The target is Polymerase nucleotidyl transferase domain-containing protein.

Target sequence: MKVDLTSLMAELKEGLQTLYGDRLKGLYLFGSYARHEADEESDVDVLVVLDRVDNYSQEIDRTGQMVSVLSLEHGVTISRVFATEQRWLEDQTMFFLNVREEAVPV

Starting nanobody, numbered sequentially along the chain: QLQLVESGGGLVQAGGSMRLSCAASGFYDNDIRGWHRQAPGKQRELVAKIVGTYTGYDDSVKGRFTISRDNTKNTVYLQMNSLKVEDTAVYYCAAVELEGGGAVVYWGQGTQVTVSS

Backbone model:
Amino acid sequence: MKVDLTSLMAELKEGLQTLYGDRLKGLYLFGSYARHEADEESDVDVLVVLDRVDNYSQEIDRTGQMVSVLSLEHGVTISRVFATEQRWLEDQTMFFLNVREEAVPV
Amino acid sequence: QLQLVESGGGLVQAGGSMRLSCAASGFYDNDIRGWHRQAPGKQRELVAKIVGTYTGYDDSVKGRFTISRDNTKNTVYLQMNSLKVEDTAVYYCAAVELEGGGAVVYWGQGTQVTVSS
């Protein structure tokens, strides 16, 4: 399925802003959509940057319904990763090194 | 394992009615269901959604189509009234499950709806 990425990202950002308010420090697209390599089966991968992440699974649960409705509406699997602002800026693991190379601000 | 099966499609004259069914098996706590359609040469588009008791529709079908759920049969329906030639498409039911960090969309195989003038 072809995804209207501009619309999806705008709706996702709005939903996250409603849930998190000032805690939301950034939202980034990464993965195959950011590299312009996505196909019909590609997930939409997003990095959600928060002021703090005390319990990672709580953030998954908190965003679950909103993300699921968007996945249904746009017909695409959405995968999200949470990180603190410090981890986003400073973490030297391969995941964050790679994401910083390709990420597109939303 | 996780399976969605559409039925009820076929040929109908403009102005007519048709009801599609989508039976689900293997899904747990699945309250996020919907219908997409794909017309010849067009992109797949959302037609209707049901999230718990909330329903939503594309503007092109509002007032003509109704999505509903029968939880005793784990089945979602799309009642289509006042059909137009423009409604001709393959209709796909969809369900979303949370699996790990992703919201995964599952699809049925599709059912053809053809509206003749």
């Amino acid at each position: 399925m072809k995804v209207d990425l501009t619309s999806l990202m705008a709706e996702l950002k709005e939903g996250l802003q409603t849930l998190y308010g000032d805690r939301l420090k950034g939202l980034y697209l990464f993965g195959s959509y950011a590299r312009h390599e996505a196909d019909e089966e590609s997930d939409v991968d997003v990095l959600v940057v928060l002021d703090r992440v005390d319990n990672y699974s709580q953030e998954i649960d908190r965003t679950g319904q909103m993300v699921s409705v968007l996945s249904l509406e746009h017909g695409v699997t959405i995968s999200r990763v949470f990180a603190t602002e410090q981890r986003w800026l400073e973490d030297q693991t391969m995941f964050f090194l790679n994401v910083r190379e390709e990420a597109v601000p939303v | 394992q996780l399976q969605l099966v559409e039925s009820g499609g076929g040929l109908v004259q403009a102005g007519g009615s048709m009801r599609l069914s989508c039976a689900a098996s293997g899904f747990y706590d699945n309250d996020i269901r919907g219908w997409h359609r794909q017309a010849p040469g067009k992109q797949r588009e959302l037609v209707a959604k049901i999230v718990g008791t909330y329903t939503g529709y594309d503007d092109s079908v509002k007032g003509r189509f109704t999505i509903s759920r029968d939880n005793t049969k784990n089945t979602v329906y799309l009642q289509m009234n006042s059909l137009k030639v423009e409604d001709t498409a393959v209709y796909y039911c969809a369900a979303v499950e949370l699996e790990g960090g992703g919201a995964v969309v599952y699809w049925g195989q599709g059912t053809q709806v053809t509206v003749s003038s």

All structures and binding effects here are computed rather than measured.

## Round 1

What happens with R33Q, in the binder's CDR1?

Prediction: The variant scores level with the starting design, which remains the baseline. Arginine and glutamine both only graze the target's L72, so the positive charge here appears to add little.

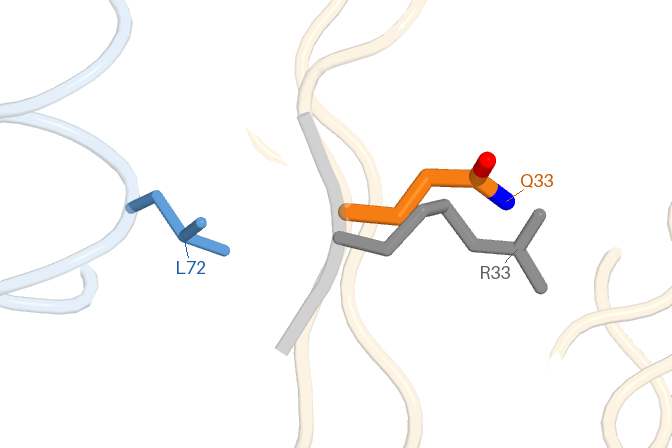
R33Q beside target L72, with the old side chain in gray, the new one in orange and the target in blue. Here and below, any dashes link polar atoms that lie close in one sampled model; the text goes by what most predictions agree on, which may be fewer bonds.

## Round 2

How does K49T, in CDR2, affect the binder?

Prediction: It is predicted to bind far more weakly, so K49 stays. This lysine forms a salt bridge with E73 on a target helix, and threonine is too short and lacks the charge to replace it. That loss is a likely cause, although the variant cannot be reliably placed on the target.

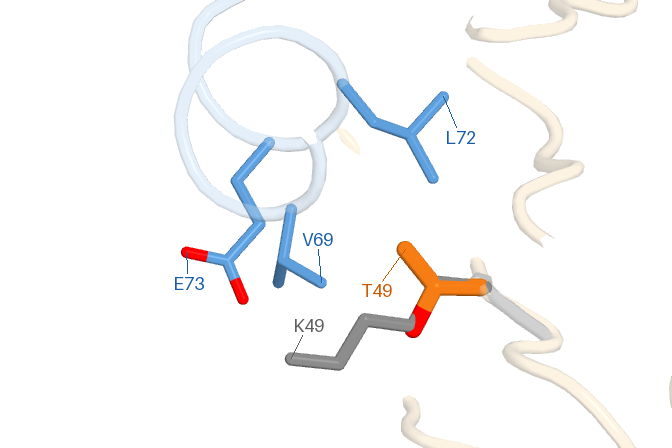
K49T overlaid on the baseline pose, with target V69, L72 and E73.

## Round 3

What does A103M do in the binder's CDR3?

Prediction: The calculation strongly disfavors it, and alanine is kept. A103 nestles against the target's V67 and S68, while its backbone hydrogen bonds to target S71 and the backbone of I78. The variant's binding geometry is uncertain, but methionine plausibly needs more room than this close approach allows.

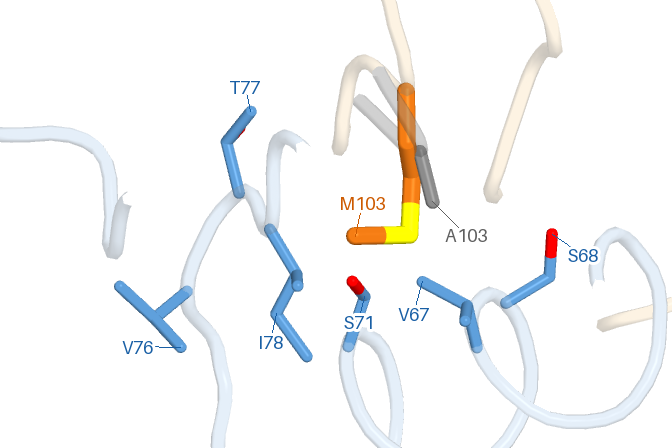
A103M overlaid on the baseline pose, among target V67, S68, S71 and I78.

## Round 4

How does R33P, in CDR1, compare with the baseline?

Prediction: It scores far below and is dropped. The binder's R33 only brushes target L72, so lost contact hardly explains this, and the variant has no dependable modelled arrangement. Proline restricts the backbone and removes its amide hydrogen, which may distort the loop.

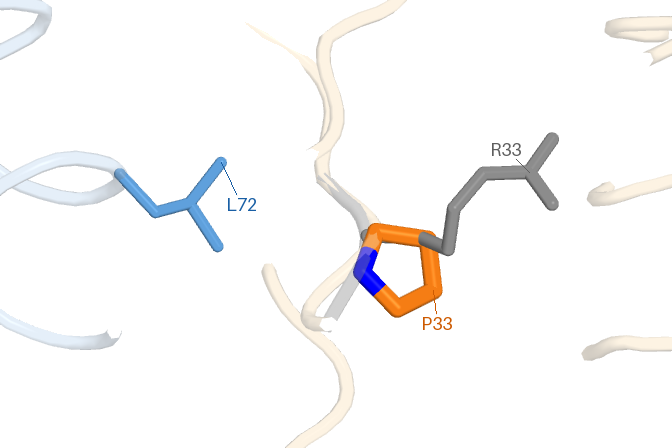
R33P overlaid on the baseline pose, beside target L72.

## Round 5

Is V105Q, in CDR3, expected to help or hurt?

Prediction: It is expected to hurt, and the binder keeps V105. Valine rests against the target's S71 and V76. The variant's contacts cannot be assigned with confidence, but a longer, polar glutamine may fit poorly where a compact, nonpolar side chain sits.

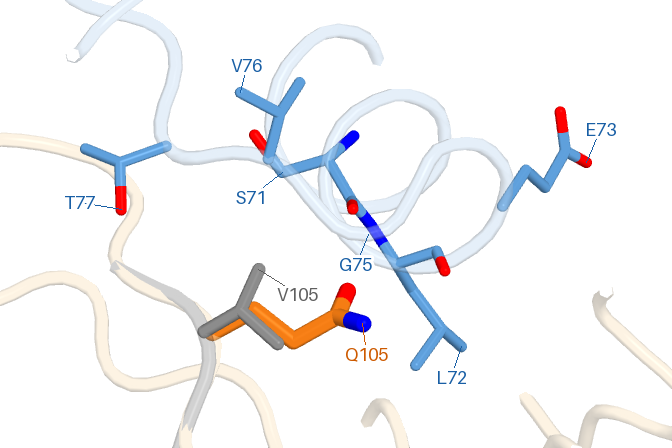
V105Q overlaid on the baseline pose, near target S71, G75, V76 and T77.

## Round 6

What follows from R33Y, which puts an aromatic ring in CDR1?

Prediction: The variant is predicted to bind more weakly, so R33 remains. Tyrosine, like arginine, makes only glancing contact with target L72. The contacts do not explain the difference.

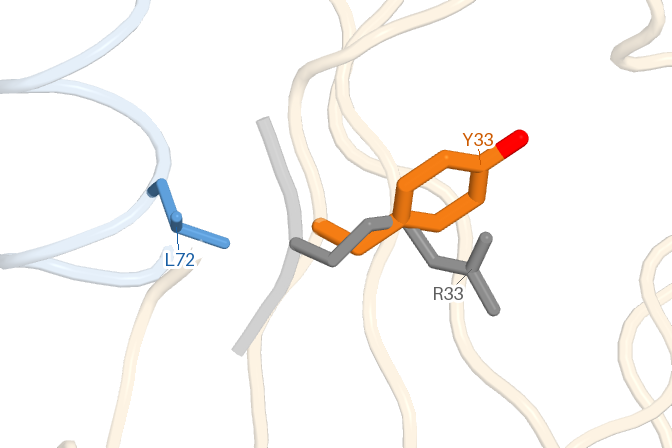
R33Y beside target L72.

## Round 7

How does the binder fare with G102Q in CDR3?

Prediction: It is predicted to bind more tightly and becomes the baseline. Glycine only skims the target's I78, S79 and R80. Glutamine hydrogen bonds to D43 in a target loop and lies against target T77 and S79, while the binder's V96 gains contact with target S71. The benefit probably comes from engaging a polar surface that glycine leaves unused.

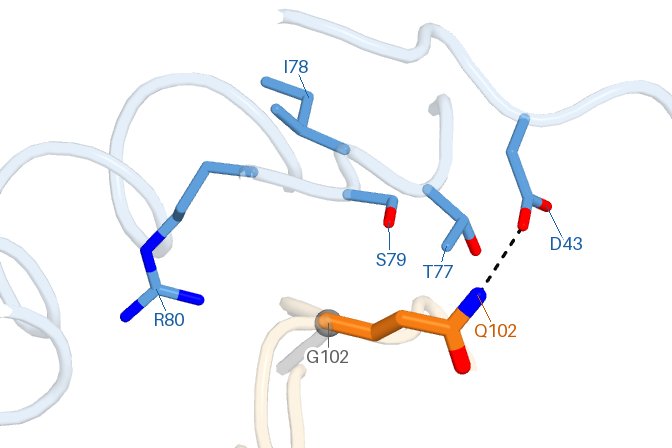
G102Q with target D43, T77, I78, S79 and R80.

## Round 8

What is the effect of V96T, which swaps a methyl group for a hydroxyl in CDR3?

Prediction: This change is disfavored by the calculation, and valine stays. Both side chains touch the target's S68, S71 and L72, and threonine adds a hydrogen bond to the S68 backbone. Elsewhere, binder R44 loses contact with target M1. The new bond may not repay the cost of taking a hydroxyl out of water and placing it beside a leucine.

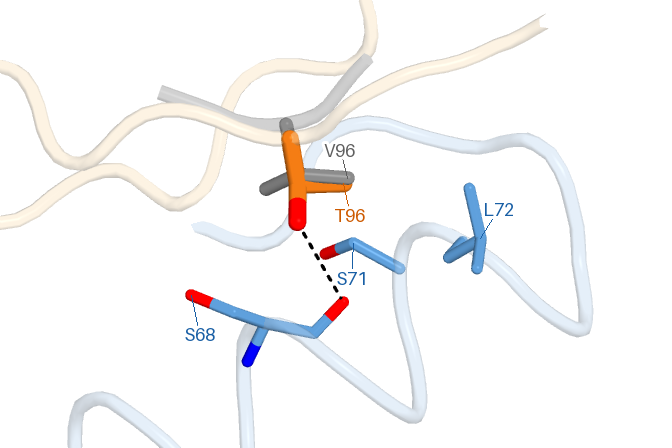
V96T with target S68, S71 and L72.

## Round 9

Where does Q102R, in CDR3, stand against the baseline?

Prediction: It scores far above and is carried forward. Glutamine's hydrogen bond with target D43 gives way to a salt bridge, and the contacts with target T77 and S79 persist. Arginine seems to suit this site because it keeps the packing while bringing a positive charge to the aspartate.

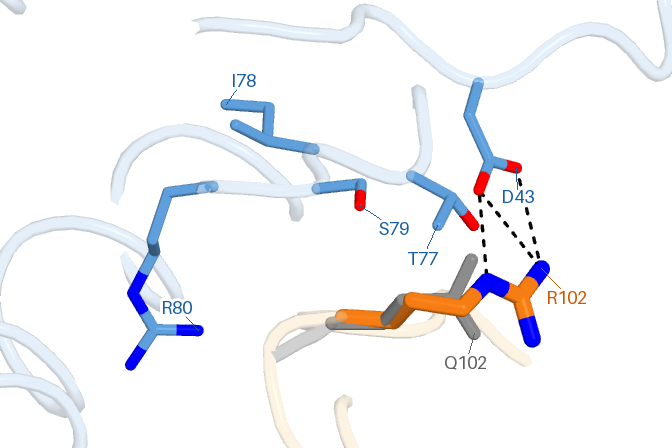
Q102R with target D43, T77, I78, S79 and R80.

## Round 10

What does I32N do in the binder's CDR1?

Prediction: Little change in binding is expected, and I32 is retained. Isoleucine leans on S68, V69 and L72 of the target helix, whereas asparagine hydrogen bonds to S68. The polar interaction may roughly offset the lost packing.

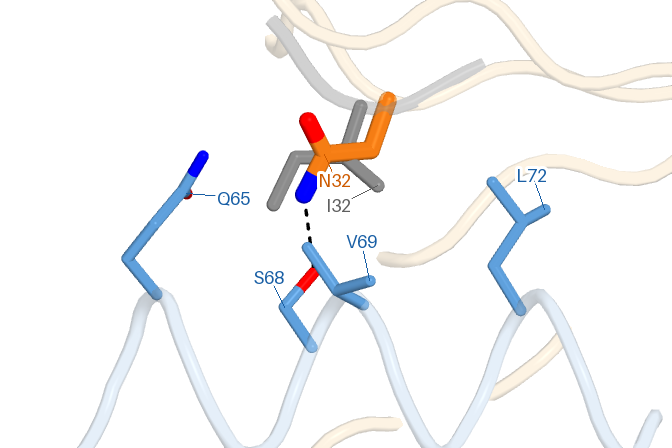
I32N with target Q65, S68, V69 and L72.

## Round 11

How does I32Y fare at the same binder position?

Prediction: The calculation has no clear preference, so the baseline stands. Tyrosine keeps contact with target S68 and V69 but trades L72 for Q65, and binder V105 picks up target G75. The ring appears to shift the packing without improving it.

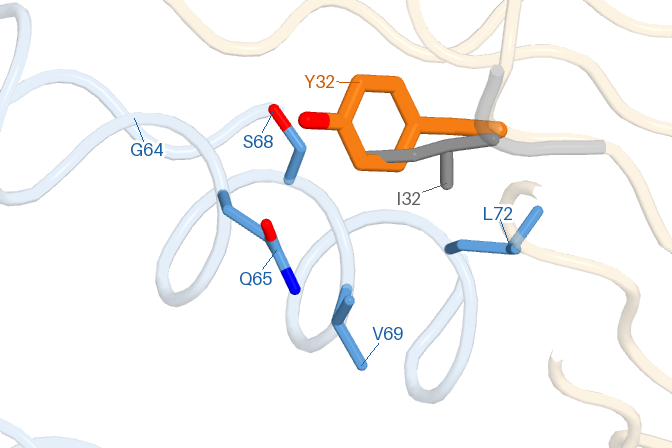
I32Y with target G64, Q65, S68, V69 and L72.

## Round 12

Is G101N, in CDR3, expected to help or hurt?

Prediction: It is expected to help, and it joins R102 in the baseline. Glycine holds target R80 through backbone hydrogen bonds. Asparagine preserves these, settles against R80 and adds a hydrogen bond to target Y56. The binder's G100 also gains a backbone hydrogen bond to R80, though R102 loses contact with target S79. The small amide probably helps by linking the target's strand to a nearby helix while leaving the backbone pairing intact.

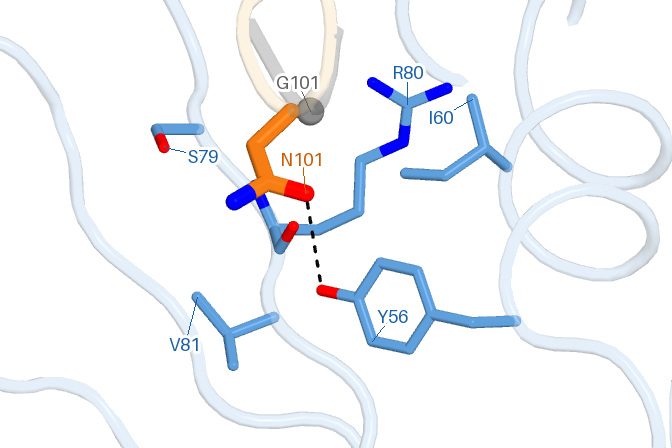
G101N with target Y56, I60, S79, R80 and V81.

## Round 13

What does I32Y do now that the binder carries N101?

Prediction: It again scores about even with the baseline and is not adopted. Isoleucine here touches target S68 and L72, while tyrosine meets Q65, S68 and V69. Binder V105 again gains target G75. The altered CDR3 does not seem to affect this trade.

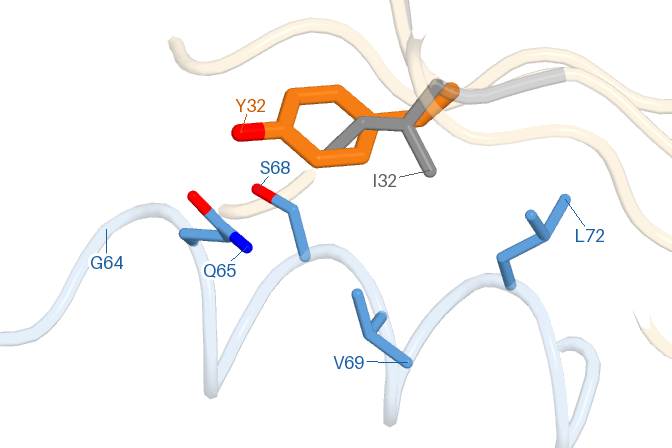
I32Y in the N101 background, with target G64, Q65, S68, V69 and L72.

## Round 14

How does G100T, in CDR3, affect the binder?

Prediction: It is predicted to bind more weakly, so glycine stays. Either residue hydrogen bonds to target R80 through its backbone, leaving the result unexplained by contacts. Possibly the loop needs a bend that glycine adopts more easily than branched threonine.

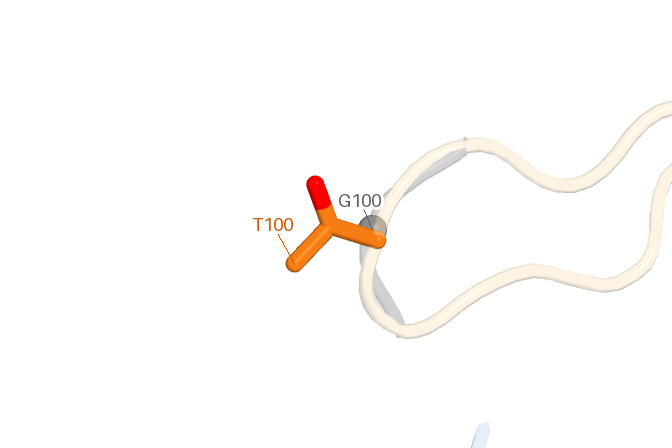
G100T, with no target residue near enough to be drawn.

## Round 15

What comes of N101W in CDR3?

Prediction: The calculation disfavors it, and N101 remains. Tryptophan keeps the backbone hydrogen bonds to target R80 and both touches and hydrogen bonds to target S79. However, it gives up asparagine's bond to target Y56 and its packing against R80. Those interactions appear to be worth more than what the bulky ring supplies.

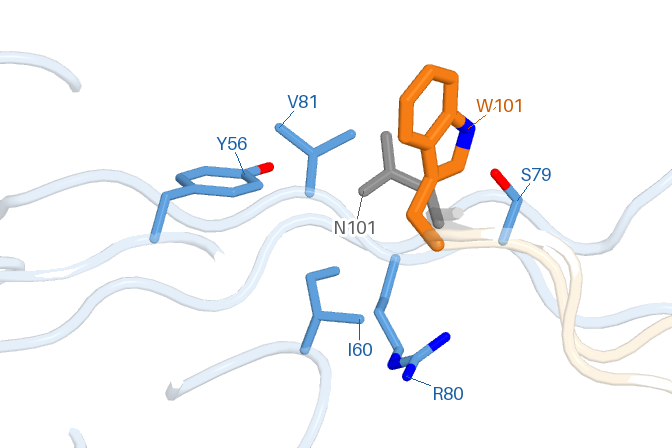
N101W with target Y56, I60, S79, R80 and V81.

## Round 16

How does I32S, in CDR1, compare with the baseline?

Prediction: It is expected neither to help nor to hurt, and isoleucine is kept. Serine replaces packing against target S68 and L72 with a hydrogen bond to S68. Together with asparagine and tyrosine, it suggests that this position accepts a range of sizes and polarities.

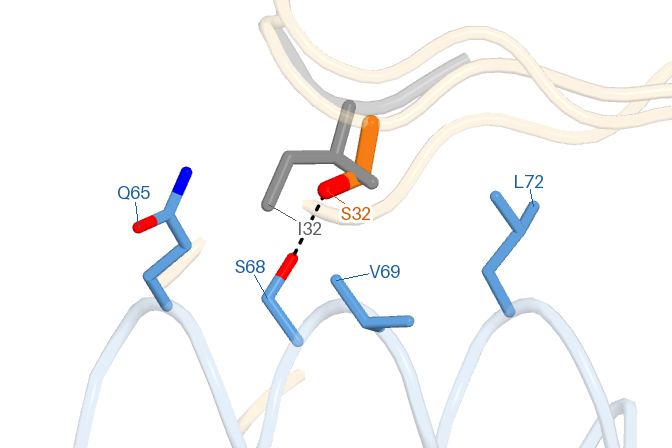
I32S with target Q65, S68, V69 and L72.

## Round 17

What is the effect of R102E in CDR3?

Prediction: The variant scores below the baseline, which keeps R102. The salt bridge is lost, and glutamate puts a negative charge close to target D43. It retains contact with target T77 and adds S79, while binder Q43 gains packing against target K2 and a hydrogen bond to its backbone. The charge mismatch probably outweighs these additions.

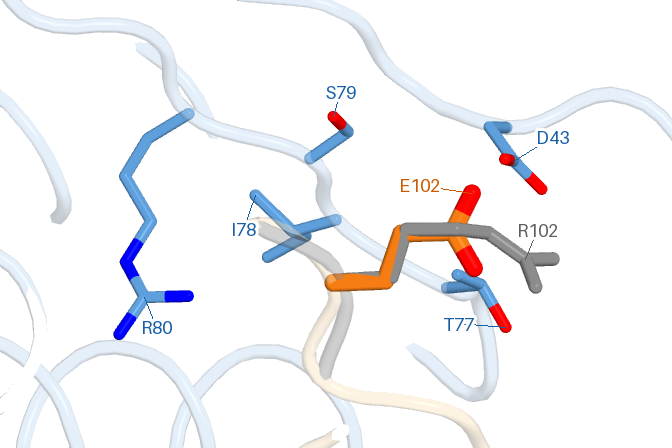
R102E with target D43, T77, I78, S79 and R80.

## What this target wants

The best design carries G101N+G102R relative to the start. It is predicted to bind far more tightly than the starting nanobody, and its interface is modelled with confidence.

Final sequence: QLQLVESGGGLVQAGGSMRLSCAASGFYDNDIRGWHRQAPGKQRELVAKIVGTYTGYDDSVKGRFTISRDNTKNTVYLQMNSLKVEDTAVYYCAAVELEGNRAVVYWGQGTQVTVSS

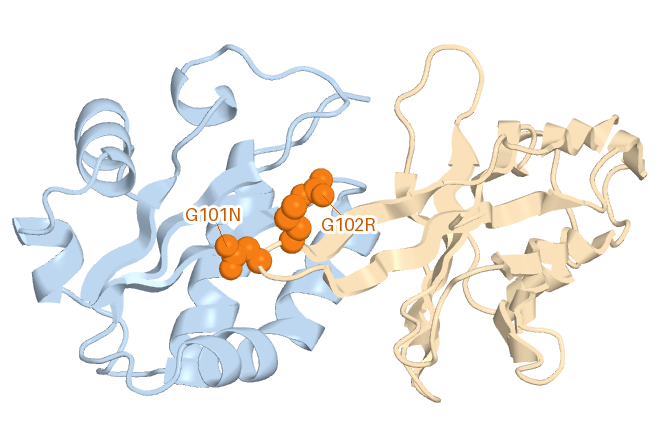
The whole final complex, with the target in pale blue, the binder in pale orange and the side chains from G101N+G102R as orange spheres.

The predictions favor a binder whose CDR3 pairs its backbone with the target strand at I78 and R80 and reaches outward with well-matched side chains. At binder position 102, a long, positive arginine facing target D43 does best, ahead of glutamine, glycine and glutamate. At 101, asparagine reaches target Y56 and is preferred to glycine or tryptophan. The flanking residues are best left small, with glycine at 100 and alanine at 103.

Along the target helix, the calculation favors compact, nonpolar valines at binder positions 96 and 105, and a lysine at 49 to pair with target E73. The binder's H36, R44, L46, V51, L98 and W107 also make modelled contacts, but their preferences are untested. Binder position 32 is tolerant, and 33 accepts arginine or glutamine.

The predictions argue most strongly against giving up the binder's K49 salt bridge, adding bulk at 103 or placing proline at 33. They also disfavor the polar replacements tried at 96 and 105, threonine at 100, the aromatic rings tried at 33 and 101, and a negative charge at 102.